Student: The target is a bacterial retropepsin domain-containing protein.

Target sequence: MTRPLVEVEIEGKKLNAVLDTGAWRSYIRAELAKEFPKVPVQPFEVKLGGETFGVREGRLLCGFIKDTEGRAYQIGNVVYPVSDLGEENGKRIDLLFGAVILEDWGTVIDESTIPPRVDYYRLRKGELTEL

Starting binder: MAEEIKEEIQAEAEEALREEAKADGFTDEEIEEMLELFRNFMSRYFRPEQYRNYTTEEVREDFSMIAKSGIRMAKERIELRREQQ

Every structure and outcome here is a computed prediction, not a measurement.

In the first step, how do the binder edits I66V and S69T affect recognition of the target?

Tutor: Predicted recognition suffers. Both sit in helix 3. The shorter valine only grazes target P37, while threonine fits more closely against target P37 and C62. Binder Y54 also leaves target P40. The losses may outweigh the gain, but neither edit can be blamed alone. The template, meaning the best design so far, remains the starting binder.

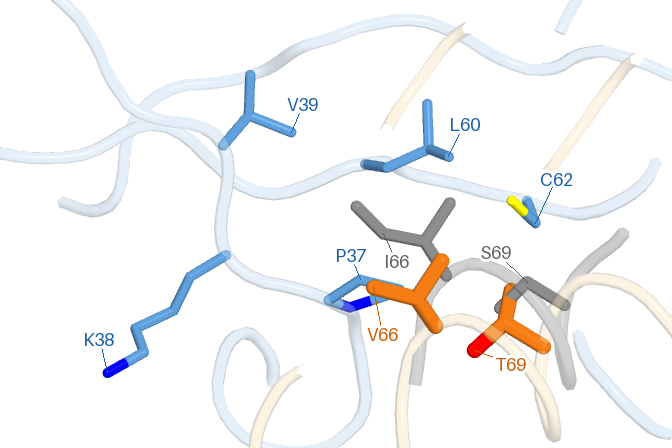
S69T and I66V near target P37, L60 and C62, with old side chains gray, new ones orange and target residues blue. These views use one predicted model apiece and draw its polar contacts as dashes; the description keeps to bonds found in a majority of the models.

Student: Do M73H and E76P do anything to binding at all?

Tutor: Yes, they greatly weaken predicted binding. In helix 3, M73 nestles among target C62, Q74 and L131, and E76 rests on target F64. The variant cannot be placed reliably. Histidine is more polar than methionine and proline disrupts helices, so either could be responsible. Both are dropped.

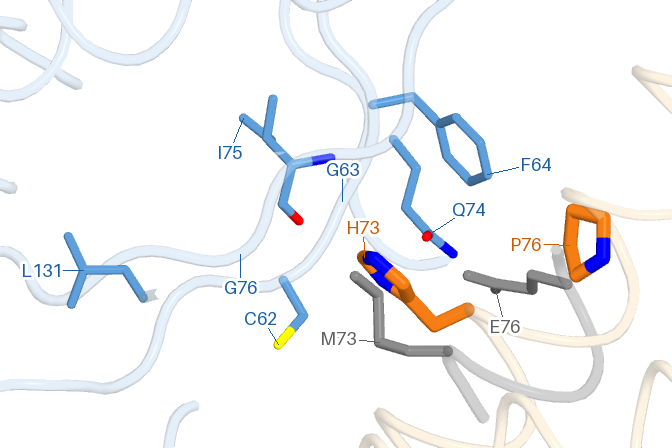
M73H and E76P beside target C62, F64, Q74 and L131.

Student: Where does D62W with R72H and M73S belong: stronger binder, weaker binder, or no change?

Tutor: A much weaker binder, as modelled, so the template stands. No dependable arrangement emerges. Binder D62 only brushes target K38, but R72 forms a salt bridge with target E11 and a hydrogen bond to the target's C62 backbone. Histidine probably lacks the reach and charge for that, and serine cannot fill methionine's space.

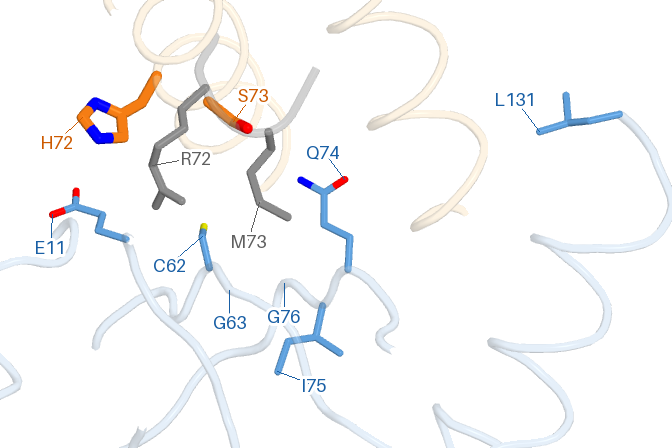
M73S and R72H near target E11, C62, Q74 and L131.

Student: Tell me whether the E36R and Q50D variant gains or loses affinity.

Tutor: It gains predicted affinity and becomes the template. The contacts don't explain why: position 36, in helix 2, has no lasting target contact before or after, and loop residue D50 lies against target P40 as the glutamine does. Binder Y54 even loses its contact with that proline.

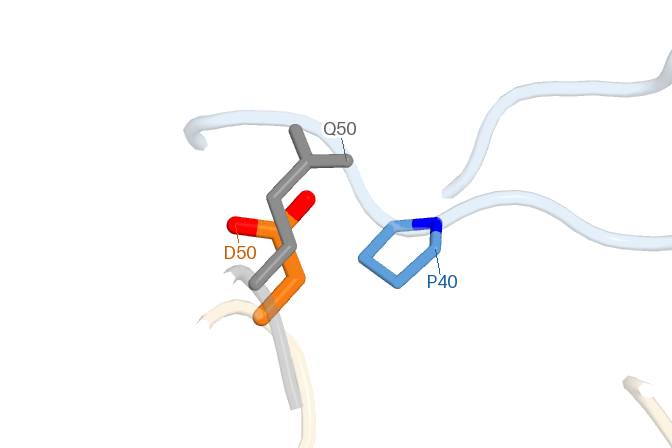
Q50D beside target P40.

Student: Describe the binding consequence of D62E, E76D and R77K or two.

Tutor: Steep decline, by prediction, so none is kept. Along helix 3, E62 gains a hydrogen bond to the backbone of target K38, but the shorter D76 and K77 both lose theirs to target Q74. Binder R44 and R72 also lose bonds to the target backbone. Preserving charge seems insufficient when reach and geometry change.

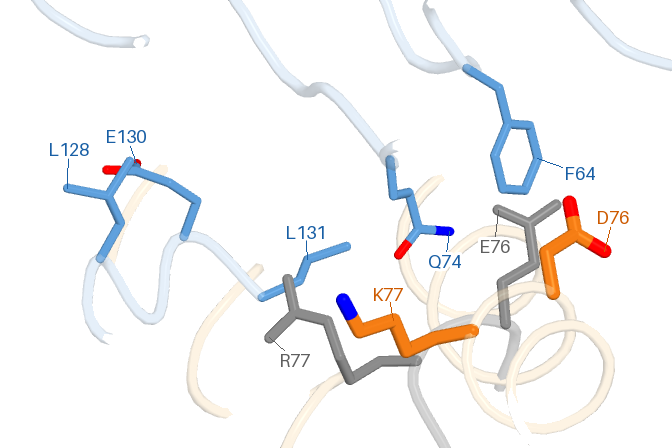
R77K and E76D near target F64, Q74 and L131.

Student: Could you help me understand what L37V and E76M do to recognition?

Tutor: Modelled recognition suffers badly, and the template stays. In helix 2, valine scarcely reaches target L131, which leucine covers. Methionine still lies on target F64 but gives up glutamate's hydrogen bond to target Q74. Binder R44 and R72 again lose their bonds to the target backbone, suggesting a wider disturbance.

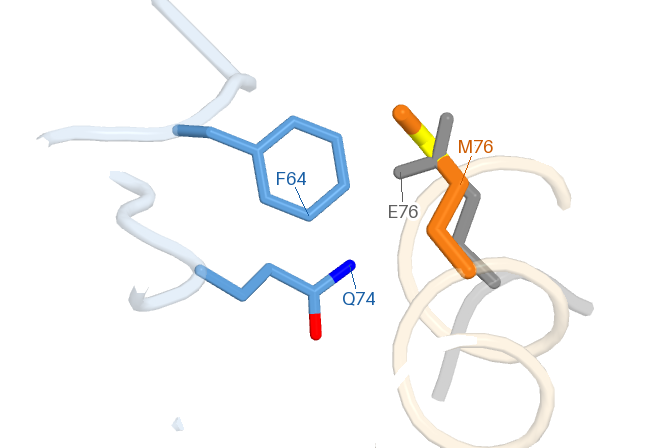
E76M beside target F64 and Q74.

Student: Does the step with F46V, D62S and I66V change binding?

Tutor: Yes, it strengthens predicted binding, and all three edits join the template. S62 hydrogen-bonds to the backbone of target K38, and V66 meets target L60 as well as P37. Loop position 46 stays out of contact, while binder Y54 settles onto target K38 and P40. I66V also appears in the losing first step, so its companions evidently matter.

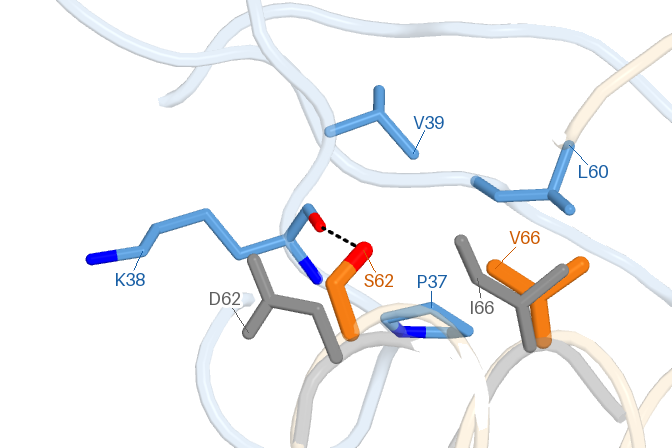
I66V and D62S near target P37, K38 and L60.

Student: Sort R36E, L37I and K75R together: stronger, weaker, or no change?

Tutor: Weaker in the prediction, so they are set aside. Binder L37 lies against target E130 and L131, and isoleucine holds neither, perhaps because it branches closer to the backbone. Position 36 loses a faint touch on target T129, and position 75 has no stable contact either way. Binder F41 and M73 also lose some packing.

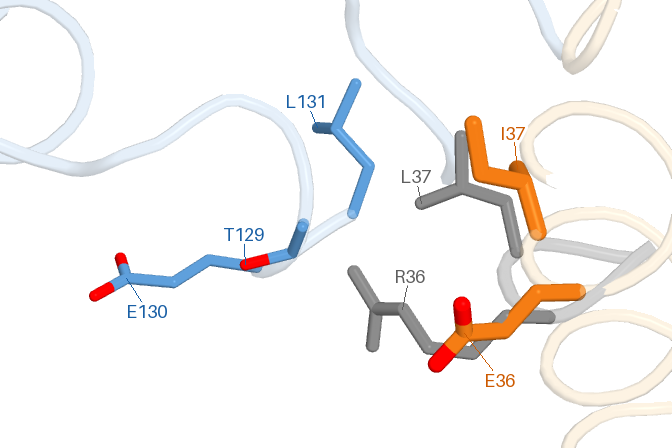
L37I and R36E near target T129, E130 and L131.

Student: Does the N40F, V66L and R77L variant gain or lose affinity?

Tutor: It loses a great deal of predicted affinity, with no trustworthy placement, and is discarded. In the template, R77 hydrogen-bonds to target Q74 and the backbone of target L128 and E130, which a leucine side chain cannot do. Extra bulk at binder 40, beside target E130, or at binder 66, beside target P37 and L60, could also contribute.

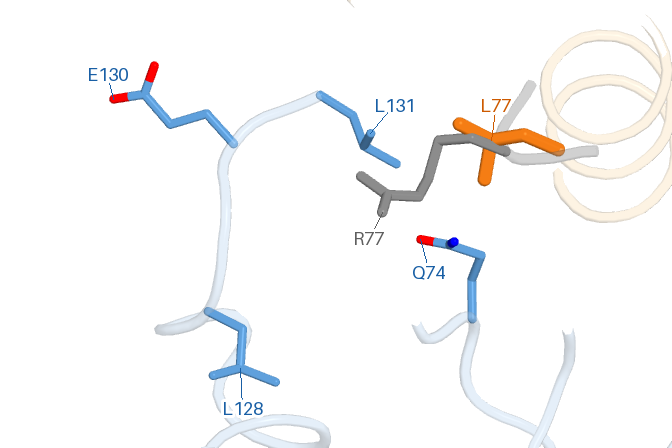
R77L near target Q74, L128, E130 and L131.

Student: In brief, what is the consequence of L37F, Y51R and R77E?

Tutor: A large predicted decline, leaving the template unchanged. The variant's position is uncertain, so only the old contacts offer clues. Glutamate cannot donate arginine's hydrogen bonds and may be repelled by target E130. Phenylalanine may crowd target L131, and Y51R removes the loop's aromatic ring from target P40.

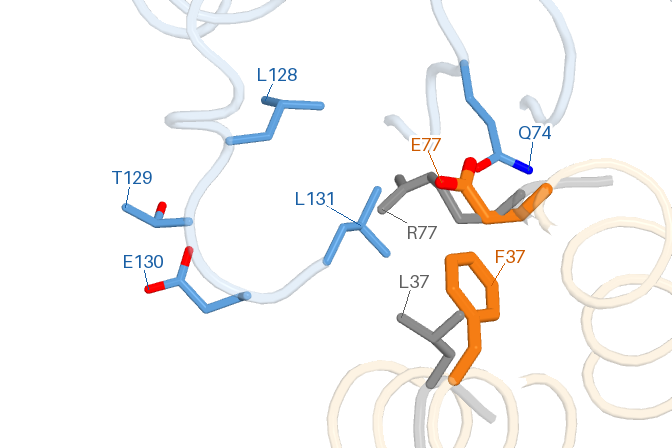
R77E and L37F near target Q74, E130 and L131.

Student: I wonder how Y54W, M65E and S69T affect recognition.

Tutor: Predicted recognition improves, making this the template. In the loop, tryptophan spans target V39 as well as K38 and P40. In helix 3, T69 sits against target C62, and E65 keeps target P37 but leaves target F36. Binder R36 also gains a salt bridge with target E130. The broader ring plausibly helps, though no edit is tested alone.

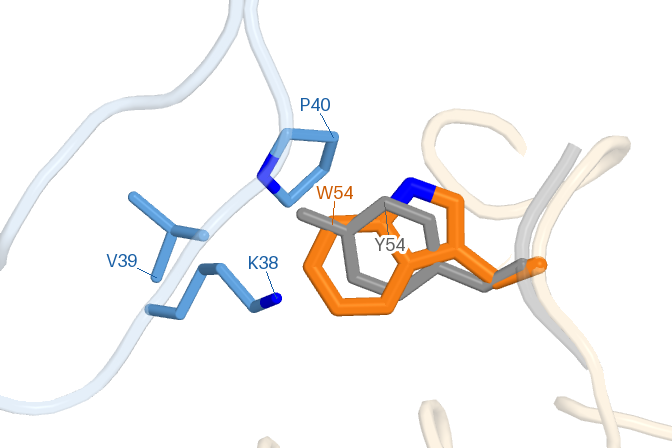
Y54W beside target K38, V39 and P40.

Student: Do Y51T and R81E make any difference to binding?

Tutor: Yes, they weaken it in the model, and neither is kept. Threonine still meets target P40, though it offers less surface than tyrosine, and position 81 in helix 3 loses a glancing contact with target T129. Binder F41, V66 and R72 each lose some packing, which suggests a looser fit overall.

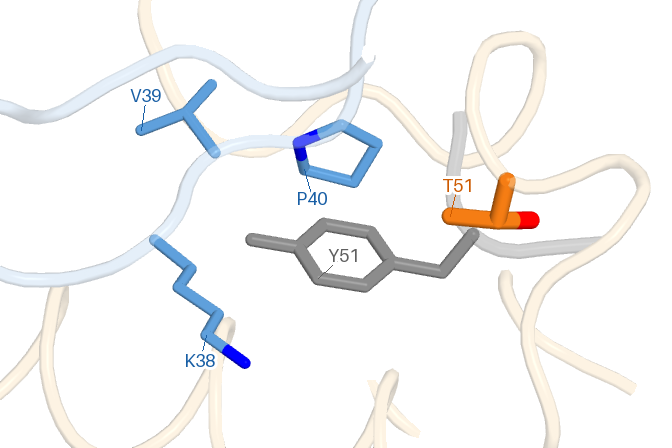
Y51T near target K38, V39 and P40.

Student: Which bin takes R47A, D50S and E79R: stronger, weaker, or no change?

Tutor: Weaker, as computed, so the template holds. The contacts say little about why. Binder positions 47 and 79 have no settled target partner before or after, and S50 still touches target P40. The visible loss is binder R72's hydrogen bond to the backbone of target C62.

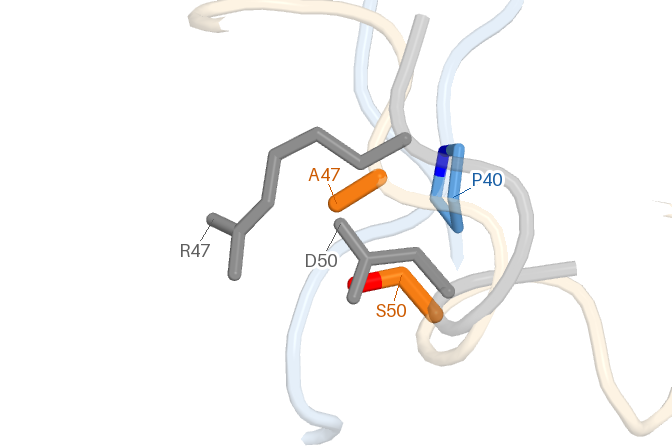
D50S and R47A with target P40.

Student: Is affinity gained or lost with Y45D, D50Q and Y51H?

Tutor: Predicted affinity is lost, and the edits are dropped. In helix 2, Y45 lies on target L60 and V78 and hydrogen-bonds to the backbone of target G76. Aspartate does none of this, probably being too short and charged for that nonpolar patch. H51 keeps target P40, and Q50 gains a backbone hydrogen bond with target V41, apparently without compensating.

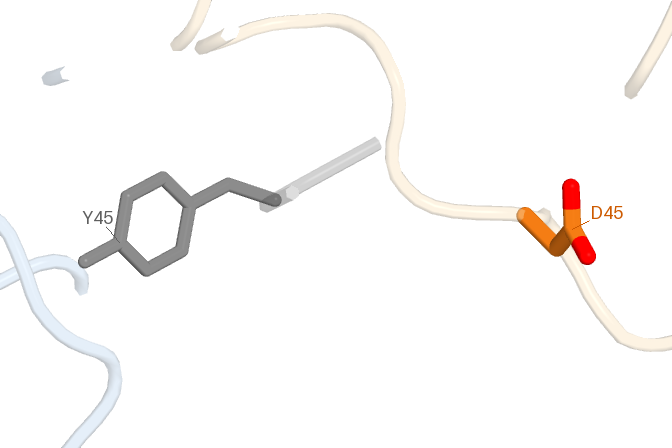
Y45D, with the old binder laid onto the new pose and no target residue close enough to draw.

Student: Give me a verdict on the effect of N40L and F41Y.

Tutor: Decline, according to the prediction, so neither carries forward. In helix 2, F41 fits against target L60, C62 and L131, whereas tyrosine merely skims target Q74 and L128. Its hydroxyl may suit that hydrophobic site poorly. However, binder 40 also shifts from target E130 to L128, and binder R36 loses its salt bridge.

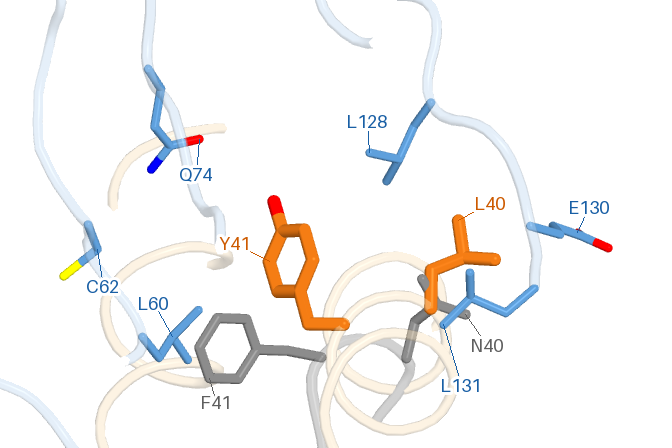
F41Y and N40L near target L60, C62, L128, E130 and L131.

Student: How well does the binder recognise the target with D50E, V66A and L80V?

Tutor: Less well, as modelled, so the template stays. Alanine loses target L60 and hardly reaches target P37, while E50 drifts to the edge of target P40. V80 keeps the contact with target F64. Thinner packing at binder 66 and 50 is a plausible cause.

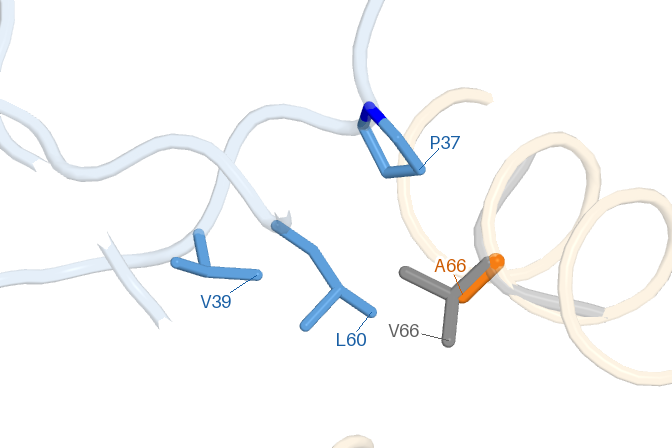
V66A near target P37, V39 and L60.

Student: Do V66I and L80R do anything to binding?

Tutor: Not really; the step is predicted to be about neutral, and the template is retained. Isoleucine covers target P37 and L60 as valine does, and arginine lies against target F64 as leucine does, presumably using its hydrocarbon stem.

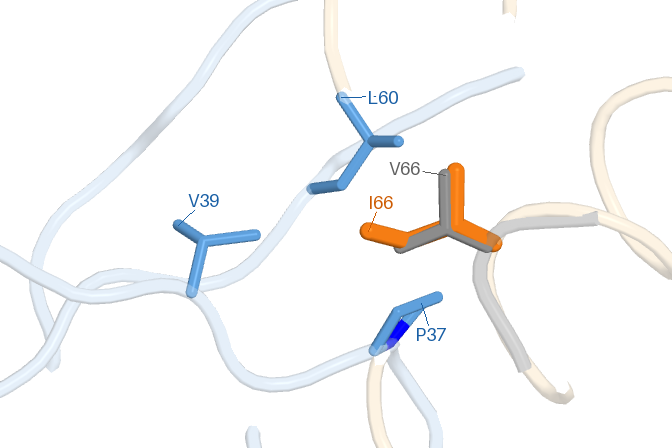
V66I near target P37, V39 and L60.

Student: How would you sort L37I with R77K: stronger, weaker, or no change?

Tutor: Weaker by prediction, so neither is adopted. Isoleucine again loses target L131. Lysine keeps the positive charge but loses arginine's hydrogen bonds to target Q74 and the target's T129 backbone, suggesting that arginine's longer reach and forked tip matter.

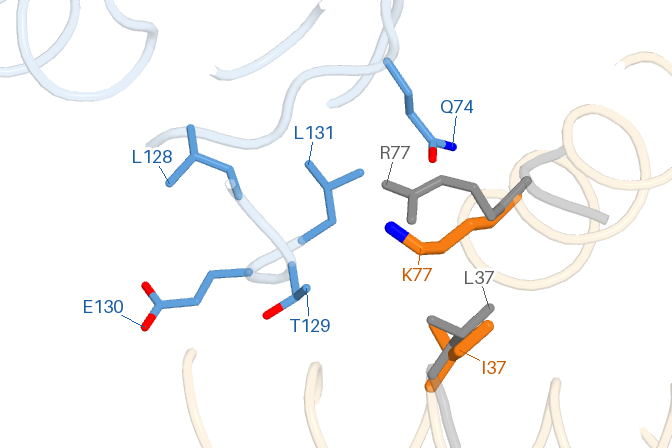
R77K and L37I near target Q74, T129 and L131.

Student: Which design is best overall?

Tutor: The template completed by Y54W, M65E and S69T, which also carries E36R, Q50D, F46V, D62S and I66V. It is predicted to bind far better than the start, with a confidently modelled interface.

Final binder: MAEEIKEEIQAEAEEALREEAKADGFTDEEIEEMLRLFRNFMSRYVRPEDYRNWTTEEVRESFSEVAKTGIRMAKERIELRREQQ

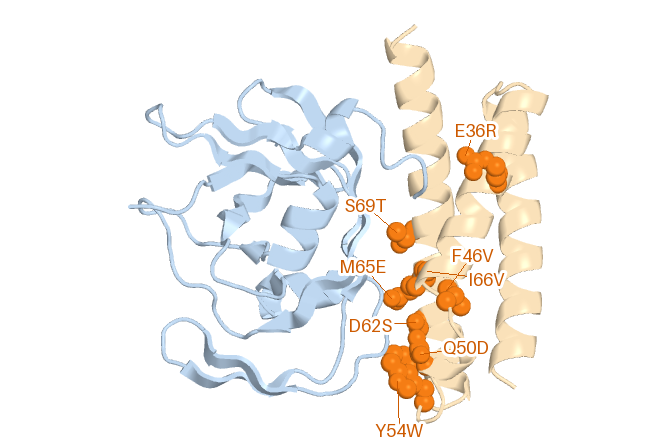
The whole final complex, with the target pale blue, the binder pale orange and side chains that differ from the start as orange spheres.

Student: What does this target want from a binder?

Tutor: Since the edits come in groups, each preference is an inference. The predictions favor a hydrophobic centre, with binder L37, F41, Y45 and M73 covering target L60, C62, V78 and L131. Around it they favor long polar side chains: R72 for target E11, R77 for target Q74 and the backbone of the target's tail, and E76 beside target F64.

Along target P37 to P40, they favor aromatic rings at binder 51 and 54, aspartate at 50, serine at 62, and valine or isoleucine at 66. Binder 80 appears more tolerant.

They disfavor proline in helix 3, smaller or more polar residues in the hydrophobic centre, and alanine at 66. Even mild-looking swaps such as L37I and R77K deserve caution, since every variant replacing either residue is predicted to bind less well.